# Reshaping a nanobody against a bacterial ABM domain-containing protein

Target, a bacterial ABM domain-containing protein: MYVVVFEFELDPEKGDRYFELARSLRPEAERIDGFVSVERFESLTRPGHYVSVSFWRDAAAIDRWRQHAEHRRAQAEALERNLFRDFCITVAEVARSYTLAEVEAARSEGRVGWAG

Starting nanobody, numbered sequentially along its chain: QVQLQESGGGLVQAGGSLRLSCAASGHTKNIQVMGWFRQAPGKEREFVGAINRRFGITSYADSVKDRFTISRDNAKNTVYLEMNNLKPEDTAVYYCAAAVFVGFSTDSENNYDYWGQGTQVTVSS

Structure prediction before any mutation:
Amino acid sequence: MYVVVFEFELDPEKGDRYFELARSLRPEAERIDGFVSVERFESLTRPGHYVSVSFWRDAAAIDRWRQHAEHRRAQAEALERNLFRDFCITVAEVARSYTLAEVEAARSEGRVGWAG
Amino acid sequence: QVQLQESGGGLVQAGGSLRLSCAASGHTKNIQVMGWFRQAPGKEREFVGAINRRFGITSYADSVKDRFTISRDNAKNTVYLEMNNLKPEDTAVYYCAAAVFVGFSTDSENNYDYWGQGTQVTVSS
């Protein structure tokens, strides 16, 4: 399991095009064998700064997405039109992951007979 | 766009050393990875090594791992390939490449968006 963290700052006049491209690409990303999820967030302290967090089953899935024709075309457009002021991409292997629901389910099941 | 210019190639005796440079110009702040590739006559272009912008993490082809070192000078937008203990099989045209968008693999030429013209390295026995 891998995570791709895409941190980016959009151009304030041109950057809205990024979201149009991202929306149109979402179905293509979801069809990649090994795609798990993607979500985007805006910085609370730096307006116009965002992060995209995506999860992938394996490294090959990430490379299939990088090489996908529509993705490459969108990336080329983003560079040609200067949609980004800056960005950074980080790829990491997931060491562990769990959700609140999983923690709460484990607490509920384990609370019976557990010492406080 | 980005333009890449290699320099430092030449003729060297086996066991010798060379340092290649790759200067980047243009929209260089978008570059996330710089890579080195080489192509010997009649062969396919092959990966030599790469360095990323954010952390300076390097990777190398197995054939050069203990002999070649990649370093960078971000202020000059320049990467270097220090080649030591050169062998006749290292004879090739060496290309600098830059990737703006990266996947997982840095050793695939398909992941690089910009390429230099190449510089010849010739290692005589």

Every structure and outcome here reflects a computed view of the interface, not a laboratory measurement.

## Round 1

The nanobody's phenylalanine 101 was changed to tryptophan and phenylalanine 104 to valine. Phe101 had rested against the target's Arg66, Gln75, Leu79, Phe84 and Phe87, and Phe104 against its Tyr2, Ala59 and Ile62.

The predicted interaction lost strength, so the starting sequence remained the working design. Trp101 reached target Phe6 and Ile89, and Val104 added target Val91, but the binder's Ser105 lost its hydrogen bonding to target Asp63. That loss may have outweighed the new packing.

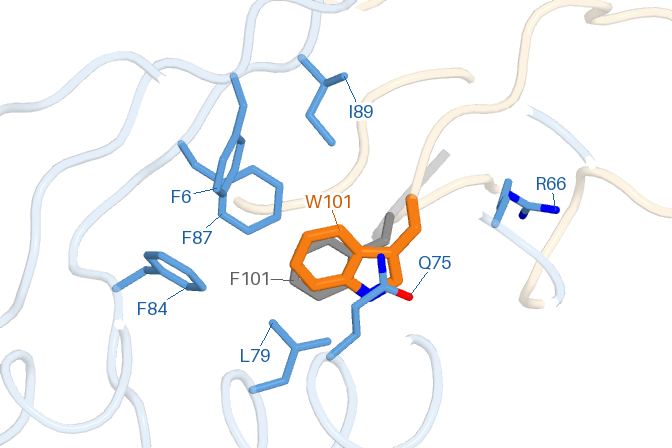
Phenylalanine 101 (gray) to tryptophan (orange), with target residues including Phe6, Leu79 and Phe87 in blue. These views use one predicted model apiece and draw its polar contacts as dashes; a bond that most other predictions lack is treated as absent in the text.

## Round 2

In the binder's CDR3 loop, valine 102 went to isoleucine and phenylalanine 104 to valine. Val102 had touched target Ile89, while Phe104 lay against the target helix carrying Ala59 and Ile62.

These replacements lowered predicted affinity and were dropped. Ile102 only grazed the target, and binder Ser105 again let go of target Asp63. Val104 was common to both rounds, suggesting that a short, branched side chain there unsettled its neighbor.

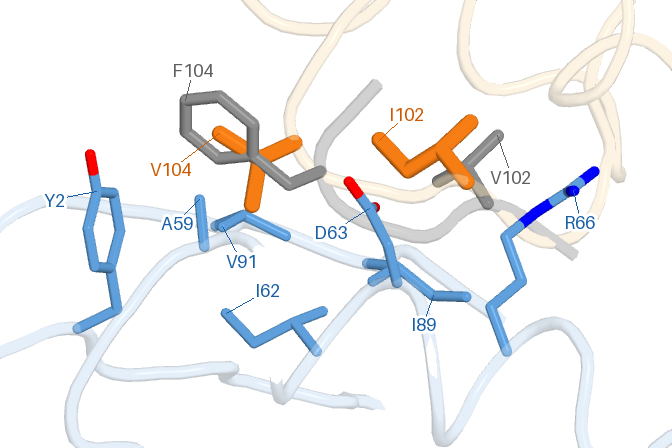
Phenylalanine 104 to valine and valine 102 to isoleucine, near target Tyr2, Asp63 and Ile89.

## Round 3

This round changed asparagine 30 to phenylalanine, valine 102 to isoleucine and asparagine 110 to aspartate. Asn30, in CDR1, had brushed target Leu79 and Phe87, Val102 had met target Ile89, and the backbone of Asn110 had hydrogen-bonded to target Gln67.

Predicted binding improved, and all three replacements entered the working design. Phe30 lay along target Arg85, Asp86 and Phe87, whereas Ile102 made only light contact and Asp110 kept the backbone bond. Surface buried by the new ring was a plausible source of the gain, though it was not tested alone.

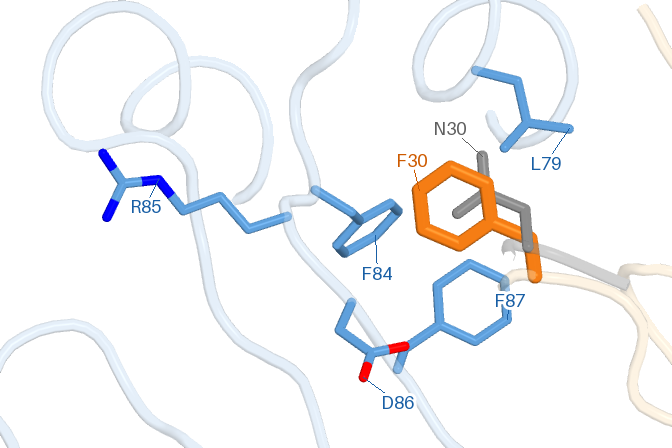
Asparagine 30 to phenylalanine, beside target Leu79 and Phe84 through Phe87.

## Round 4

Glutamine 32 went to methionine, arginine 53 to tyrosine and aspartate 113 to glutamate. Gln32 had hydrogen-bonded to the target backbone at Phe87 and Ile89. Arg53 had bonded to that backbone at Phe87 and formed a salt bridge with target Asp86, and Asp113 had paired with target Arg66.

Interaction was predicted to be disfavored, and the variant was set aside. Glu113 preserved its salt bridge, but Met32 hardly met the target and Tyr53 found no lasting contact. Methionine cannot reproduce an amide's hydrogen bonds to a strand, which probably contributed.

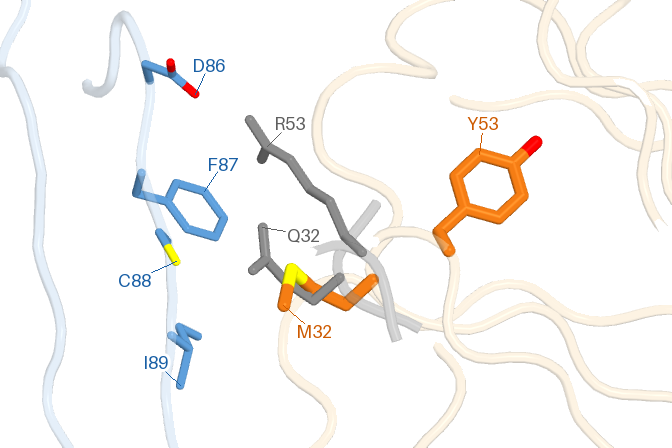
Glutamine 32 to methionine and arginine 53 to tyrosine, along target Asp86 through Ile89.

## Round 5

Phenylalanine 101 was changed to glycine and isoleucine 102 to glutamate. The ring had sat among target Arg66, Gln75, Leu79 and Phe87, while Ile102 had skimmed target Arg66 and Ile89.

The pair was unfavorable for modelled binding and was not kept. Gly101 retained only faint contacts, although Glu102 reached target Val4 and Ile89 and hydrogen-bonded to target His71. Those additions apparently could not compensate for removing a large hydrophobic side chain.

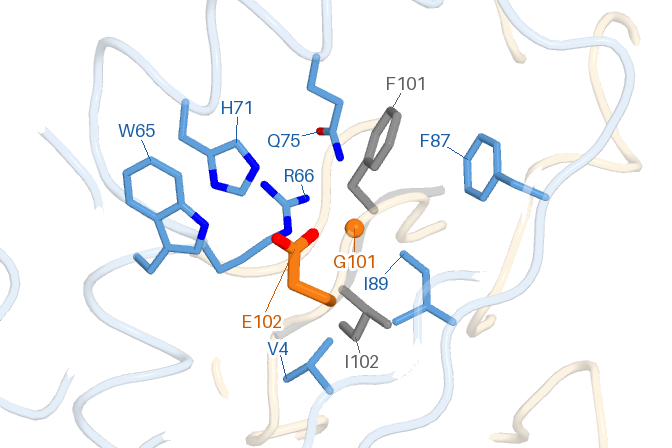
Phenylalanine 101 to glycine and isoleucine 102 to glutamate, with target Val4, His71, Gln75 and Phe87.

## Round 6

Arginine 53 went to leucine and phenylalanine 104 to methionine. Arg53, in CDR2, had engaged target Asp86 and Phe87, and Phe104 had covered target Tyr2, Ala59 and Ile62.

The computed interaction lost a great deal of strength against the working design, which stayed in place. Leu53 made no stable contact, Met104 traded target Ile62 for Val91, and binder Gln32 lost its hold on target Phe87 and Cys88. Disturbing the strand and helix contacts together may explain the size of the drop.

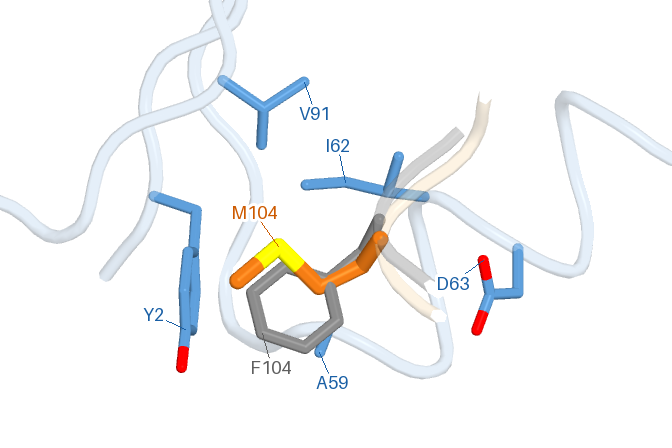
Phenylalanine 104 to methionine, among target Tyr2, Ala59, Ile62 and Val91.

## Round 7

The replacements were glutamine 32 to tyrosine, valine 100 to serine and asparagine 111 to aspartate. Gln32 had bonded to the target strand, Val100 had leaned on target Leu79 and Phe87, and Asn111 had hydrogen-bonded to target Gln67.

Together they sharply lowered predicted affinity and were discarded. The nanobody could not be placed reliably on the target, so there were no new contacts to explain the result.

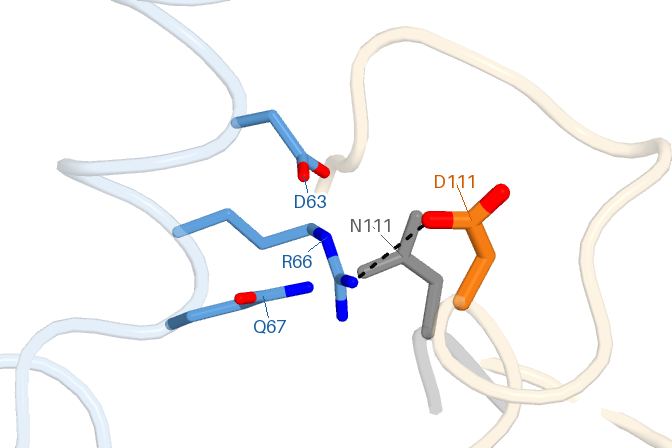
Asparagine 111 to aspartate, with target Asp63, Arg66 and Gln67.

## Round 8

Phenylalanine 30 went to glutamine, glycine 103 to serine and aspartate 110 to lysine. Phe30 had covered target Arg85 through Phe87, Gly103 had lightly met target Ile62, Asp63, Arg66 and Val91, and the Asp110 backbone had bonded to target Gln67.

Predicted binding suffered badly, and nothing was carried forward. Gln30 shifted to target Leu79 and Phe87, binder Lys29 lost its bond to target Arg85, and Ser103 and Lys110 made only glancing contacts. Losing the ring may have loosened CDR1, while lysine brought a possibly unwelcome positive charge near target Arg66.

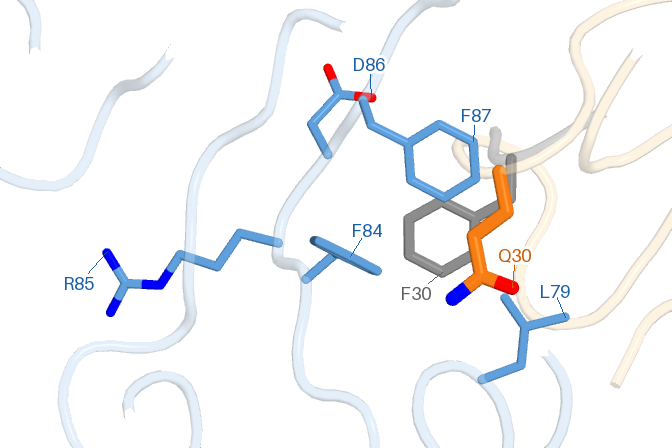
Phenylalanine 30 to glutamine, near target Leu79, Arg85 and Phe87.

## Round 9

This round changed phenylalanine 30 to glutamate, arginine 53 to lysine and phenylalanine 101 to leucine. Both rings had touched target Phe87 among other residues, and Arg53 had paired with target Asp86.

Interaction was strongly disfavored in the prediction, leaving the working design unchanged. No trustworthy arrangement of the complex emerged, so blaming the loss of both aromatic rings remained a guess.

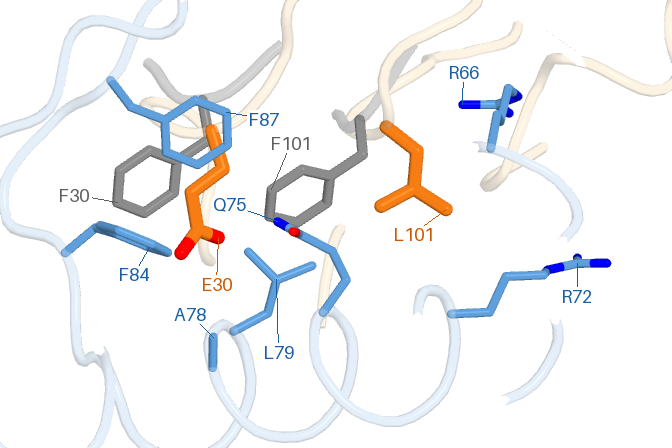
Phenylalanine 101 to leucine and phenylalanine 30 to glutamate, with target Gln75, Leu79, Phe84 and Phe87.

## Round 10

Phenylalanine 30 went to glutamate, phenylalanine 104 to histidine and aspartate 110 to leucine. On the target, Phe30 had contacted Arg85 through Phe87, Phe104 the patch around Tyr2, and Asp110 Gln67.

The combination was unfavorable for predicted binding and was dropped. His104 kept the old contacts and added target Val91, but Glu30 left target Arg85 and Asp86, and binder Lys29 and Leu110 lacked the earlier hydrogen bonds. As in round 8, a polar, nonaromatic residue at position 30 seemed to support CDR1 less well.

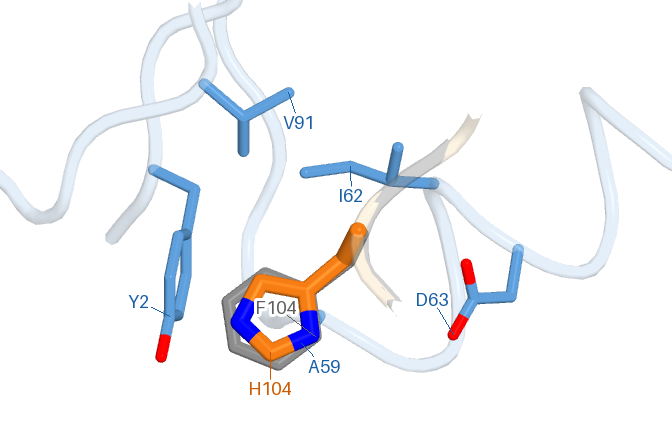
Phenylalanine 104 to histidine, among target Tyr2, Ala59, Ile62 and Val91.

## Round 11

Isoleucine 102 was changed to serine, phenylalanine 104 to lysine and serine 105 to tyrosine. Ile102 had grazed target Arg66 and Ile89, and Phe104 had covered the target's Tyr2 patch. Both the Phe104 backbone and Ser105 had hydrogen-bonded to target Asp63.

The modelled interaction lost strength, and the working design stood. Ser102 made little contact and Lys104 missed target Ile62. Tyr105 bonded to the backbone of target Ala60, but the hydrogen bonds to target Asp63 vanished, as did the bond from binder Phe101 to target Arg66. The loop was probably less well anchored.

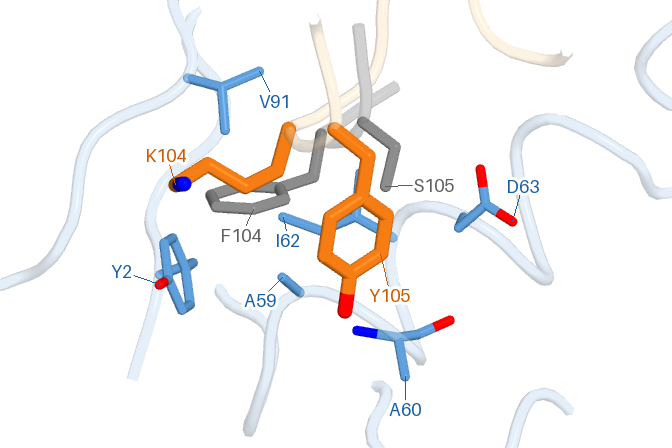
Phenylalanine 104 to lysine and serine 105 to tyrosine, beside target Tyr2, Ala60 and Asp63.

## Round 12

Lysine 29 went to arginine and asparagine 111 to glycine. Lys29 had hydrogen-bonded to the backbone of target Arg85, and Asn111 to target Gln67.

The pair raised predicted affinity and joined the working design. Arg29 kept the same bond, while the backbones of Gly111 and Asp110 now bonded to target Arg66. Binder Phe30 gained target Leu79, and Phe101 exchanged packing against target Arg66 for Phe84. Glycine's flexibility may have let CDR3 settle more closely, although arginine could also have contributed.

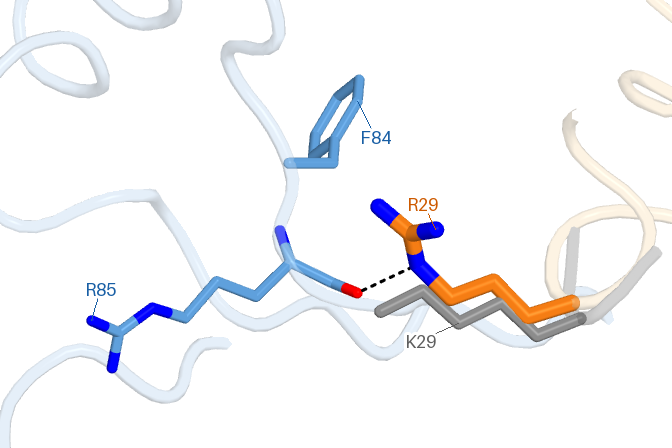
Lysine 29 to arginine, next to target Phe84 and Arg85.

## Round 13

The replacements were phenylalanine 101 to tryptophan, phenylalanine 104 to valine and glycine 111 to asparagine. The rings had occupied the target patches around Phe87 and Tyr2, respectively, and Gly111 had bonded to target Arg66.

Computed binding suffered, and the variant was not retained. Trp101 reached target Phe6, Val104 stayed on its patch, and Asn111 kept the backbone bond. Binder Ser105, however, lost its bonds to target Asp63, as in every Val104 variant, again pointing to valine as a likely liability.

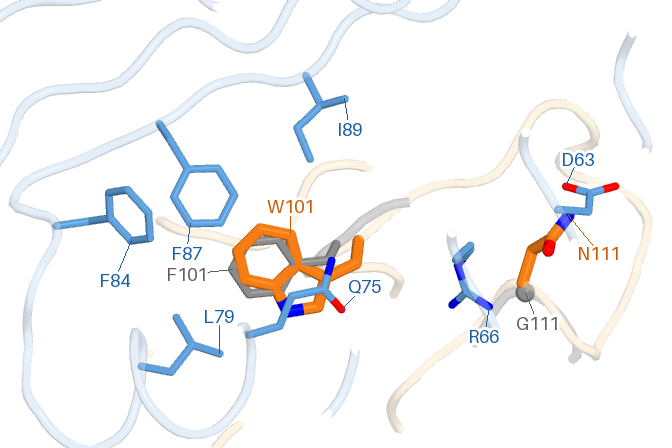
Phenylalanine 101 to tryptophan and glycine 111 to asparagine, with target Arg66, Leu79 and Phe87.

## Round 14

Phenylalanine 30 went to tyrosine, glycine 111 to tryptophan and tyrosine 112 to glutamate. Phe30 had spanned target Leu79 and Phe84 through Phe87. Gly111 had bonded to target Arg66, which Tyr112 only brushed.

Interaction was predicted to be heavily disfavored, and the replacements were dropped. A bulky tryptophan might have crowded the loop, but there was no dependable model of the complex in which to check this.

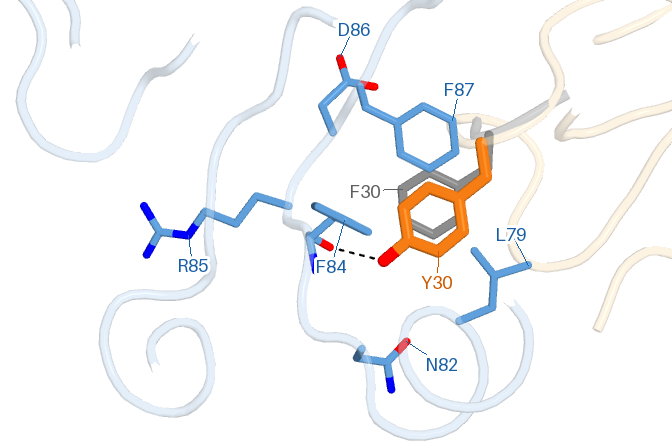
Phenylalanine 30 to tyrosine, with target Leu79, Asn82, Phe84 and Phe87.

## Round 15

This round changed phenylalanine 30 to tyrosine, serine 105 to asparagine and aspartate 113 to phenylalanine. Phe30 had covered the target surface around Phe87, Ser105 had bonded to target Asp63, and Asp113 had formed salt bridges with target Arg66 and Arg72.

The set was highly unfavorable for predicted binding and was discarded. Tyr30 still packed and bonded to the backbone of target Phe84, but Asn105 scarcely reached target Asp63 and Phe113 had no persistent partner. The missing polar anchors probably accounted for much of the decline.

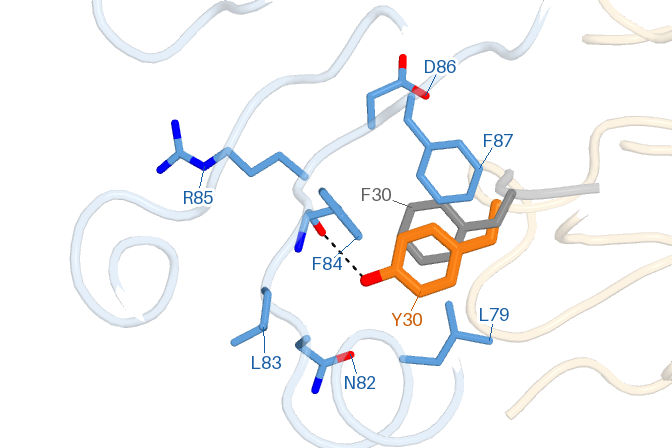
Phenylalanine 30 to tyrosine, beside target Leu79 and Asn82 through Phe87.

## Round 16

Threonine 28 went to alanine, phenylalanine 101 to tryptophan and phenylalanine 104 to tryptophan. Thr28 had made no regular contact. Phe101 had touched target Gln75, Leu79, Phe84 and Phe87, and Phe104 target Tyr2, Ala59 and Ile62.

The predicted interaction gained strength, and this variant became the working design. Ala28 stayed off the target, Trp101 added target Phe6, and Trp104 exchanged target Ile62 for Val91 and Ala92. Binder Ser105 kept its bonds, while His27 gained target Leu79 and Ile102 gained target Val91. The larger rings plausibly filled their sites better, suggesting that Val104 had earlier masked a useful Trp101.

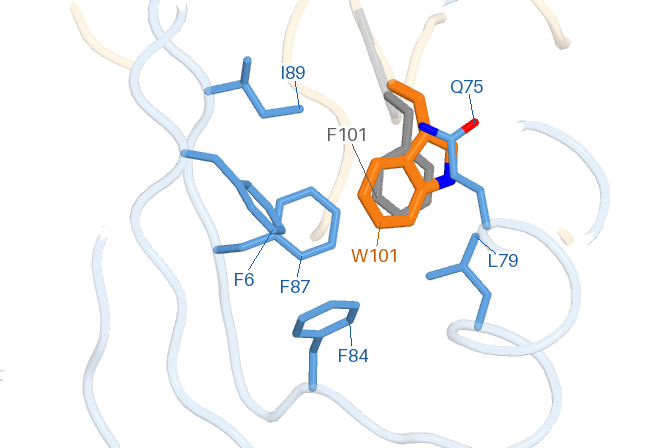
Phenylalanine 101 to tryptophan, among target Phe6, Gln75, Leu79, Phe84 and Phe87.

## Round 17

Arginine 53 was changed to isoleucine and aspartate 110 to leucine. By now Arg53 only grazed target Asp86, while the Asp110 backbone bonded to target Arg66 and Gln67.

The replacements left predicted affinity about unchanged and were not adopted. Ile53 had no consistent contact, and Leu110 kept the bond to target Arg66 but not Gln67. Little was lost, presumably because the salt bridge at position 53 had already faded and position 110 bonded through its backbone.

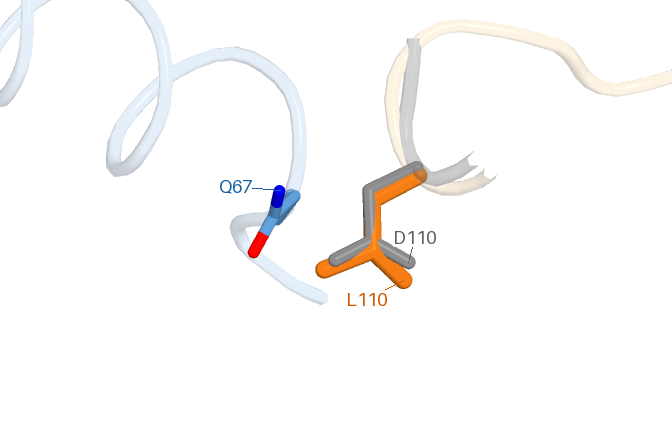
Aspartate 110 to leucine, beside target Gln67.

## What the predictions favored

The best design came from round 16 and was predicted to bind far better than the start. It carried Ala28, Arg29, Phe30, Trp101, Ile102, Trp104, Asp110 and Gly111.

Final sequence: QVQLQESGGGLVQAGGSLRLSCAASGHARFIQVMGWFRQAPGKEREFVGAINRRFGITSYADSVKDRFTISRDNAKNTVYLEMNNLKPEDTAVYYCAAAVWIGWSTDSEDGYDYWGQGTQVTVSS

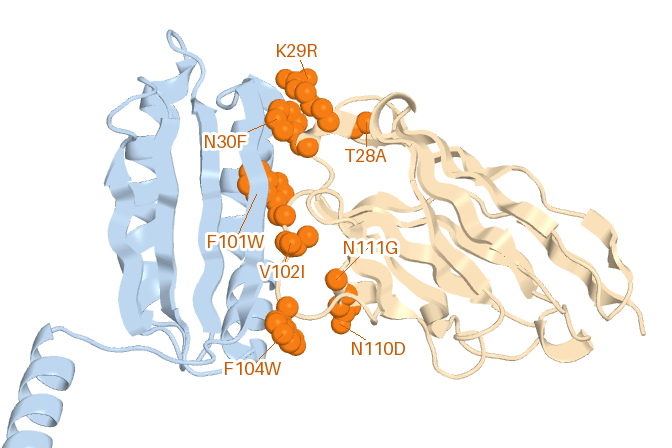
The final complex, with the target pale blue, the binder pale orange and side chains that differ from the start as orange spheres.

The predictions favored aromatic side chains at binder positions 30, 101 and 104. Phe30 and Trp101 shared the hydrophobic target surface of Leu79, Phe84 and Phe87, while Trp104 covered target Tyr2, Ala59, Val91 and Ala92. The binder's aliphatic Val100 and Ile102 added packing alongside them.

They also favored well-matched polar partners around this core. Binder Arg29 and Gln32 bonded to the target's strand backbone, Arg54 paired with target Glu7, the small Ser105 with target Asp63, and the acidic Asp113 with target Arg66 and Arg72. Binder positions 110 and 111 worked through their backbones, and positions 53 and 110 tolerated hydrophobic replacements in the final design.

Because replacements always came in groups, individual preferences remained inferences. On that footing, the predictions argued against removing the binder's aromatic rings, especially for valine at 104, against placing a bulky residue at 111, and against giving up the hydrogen bonds at 32 and 105 or the negative charge at 113.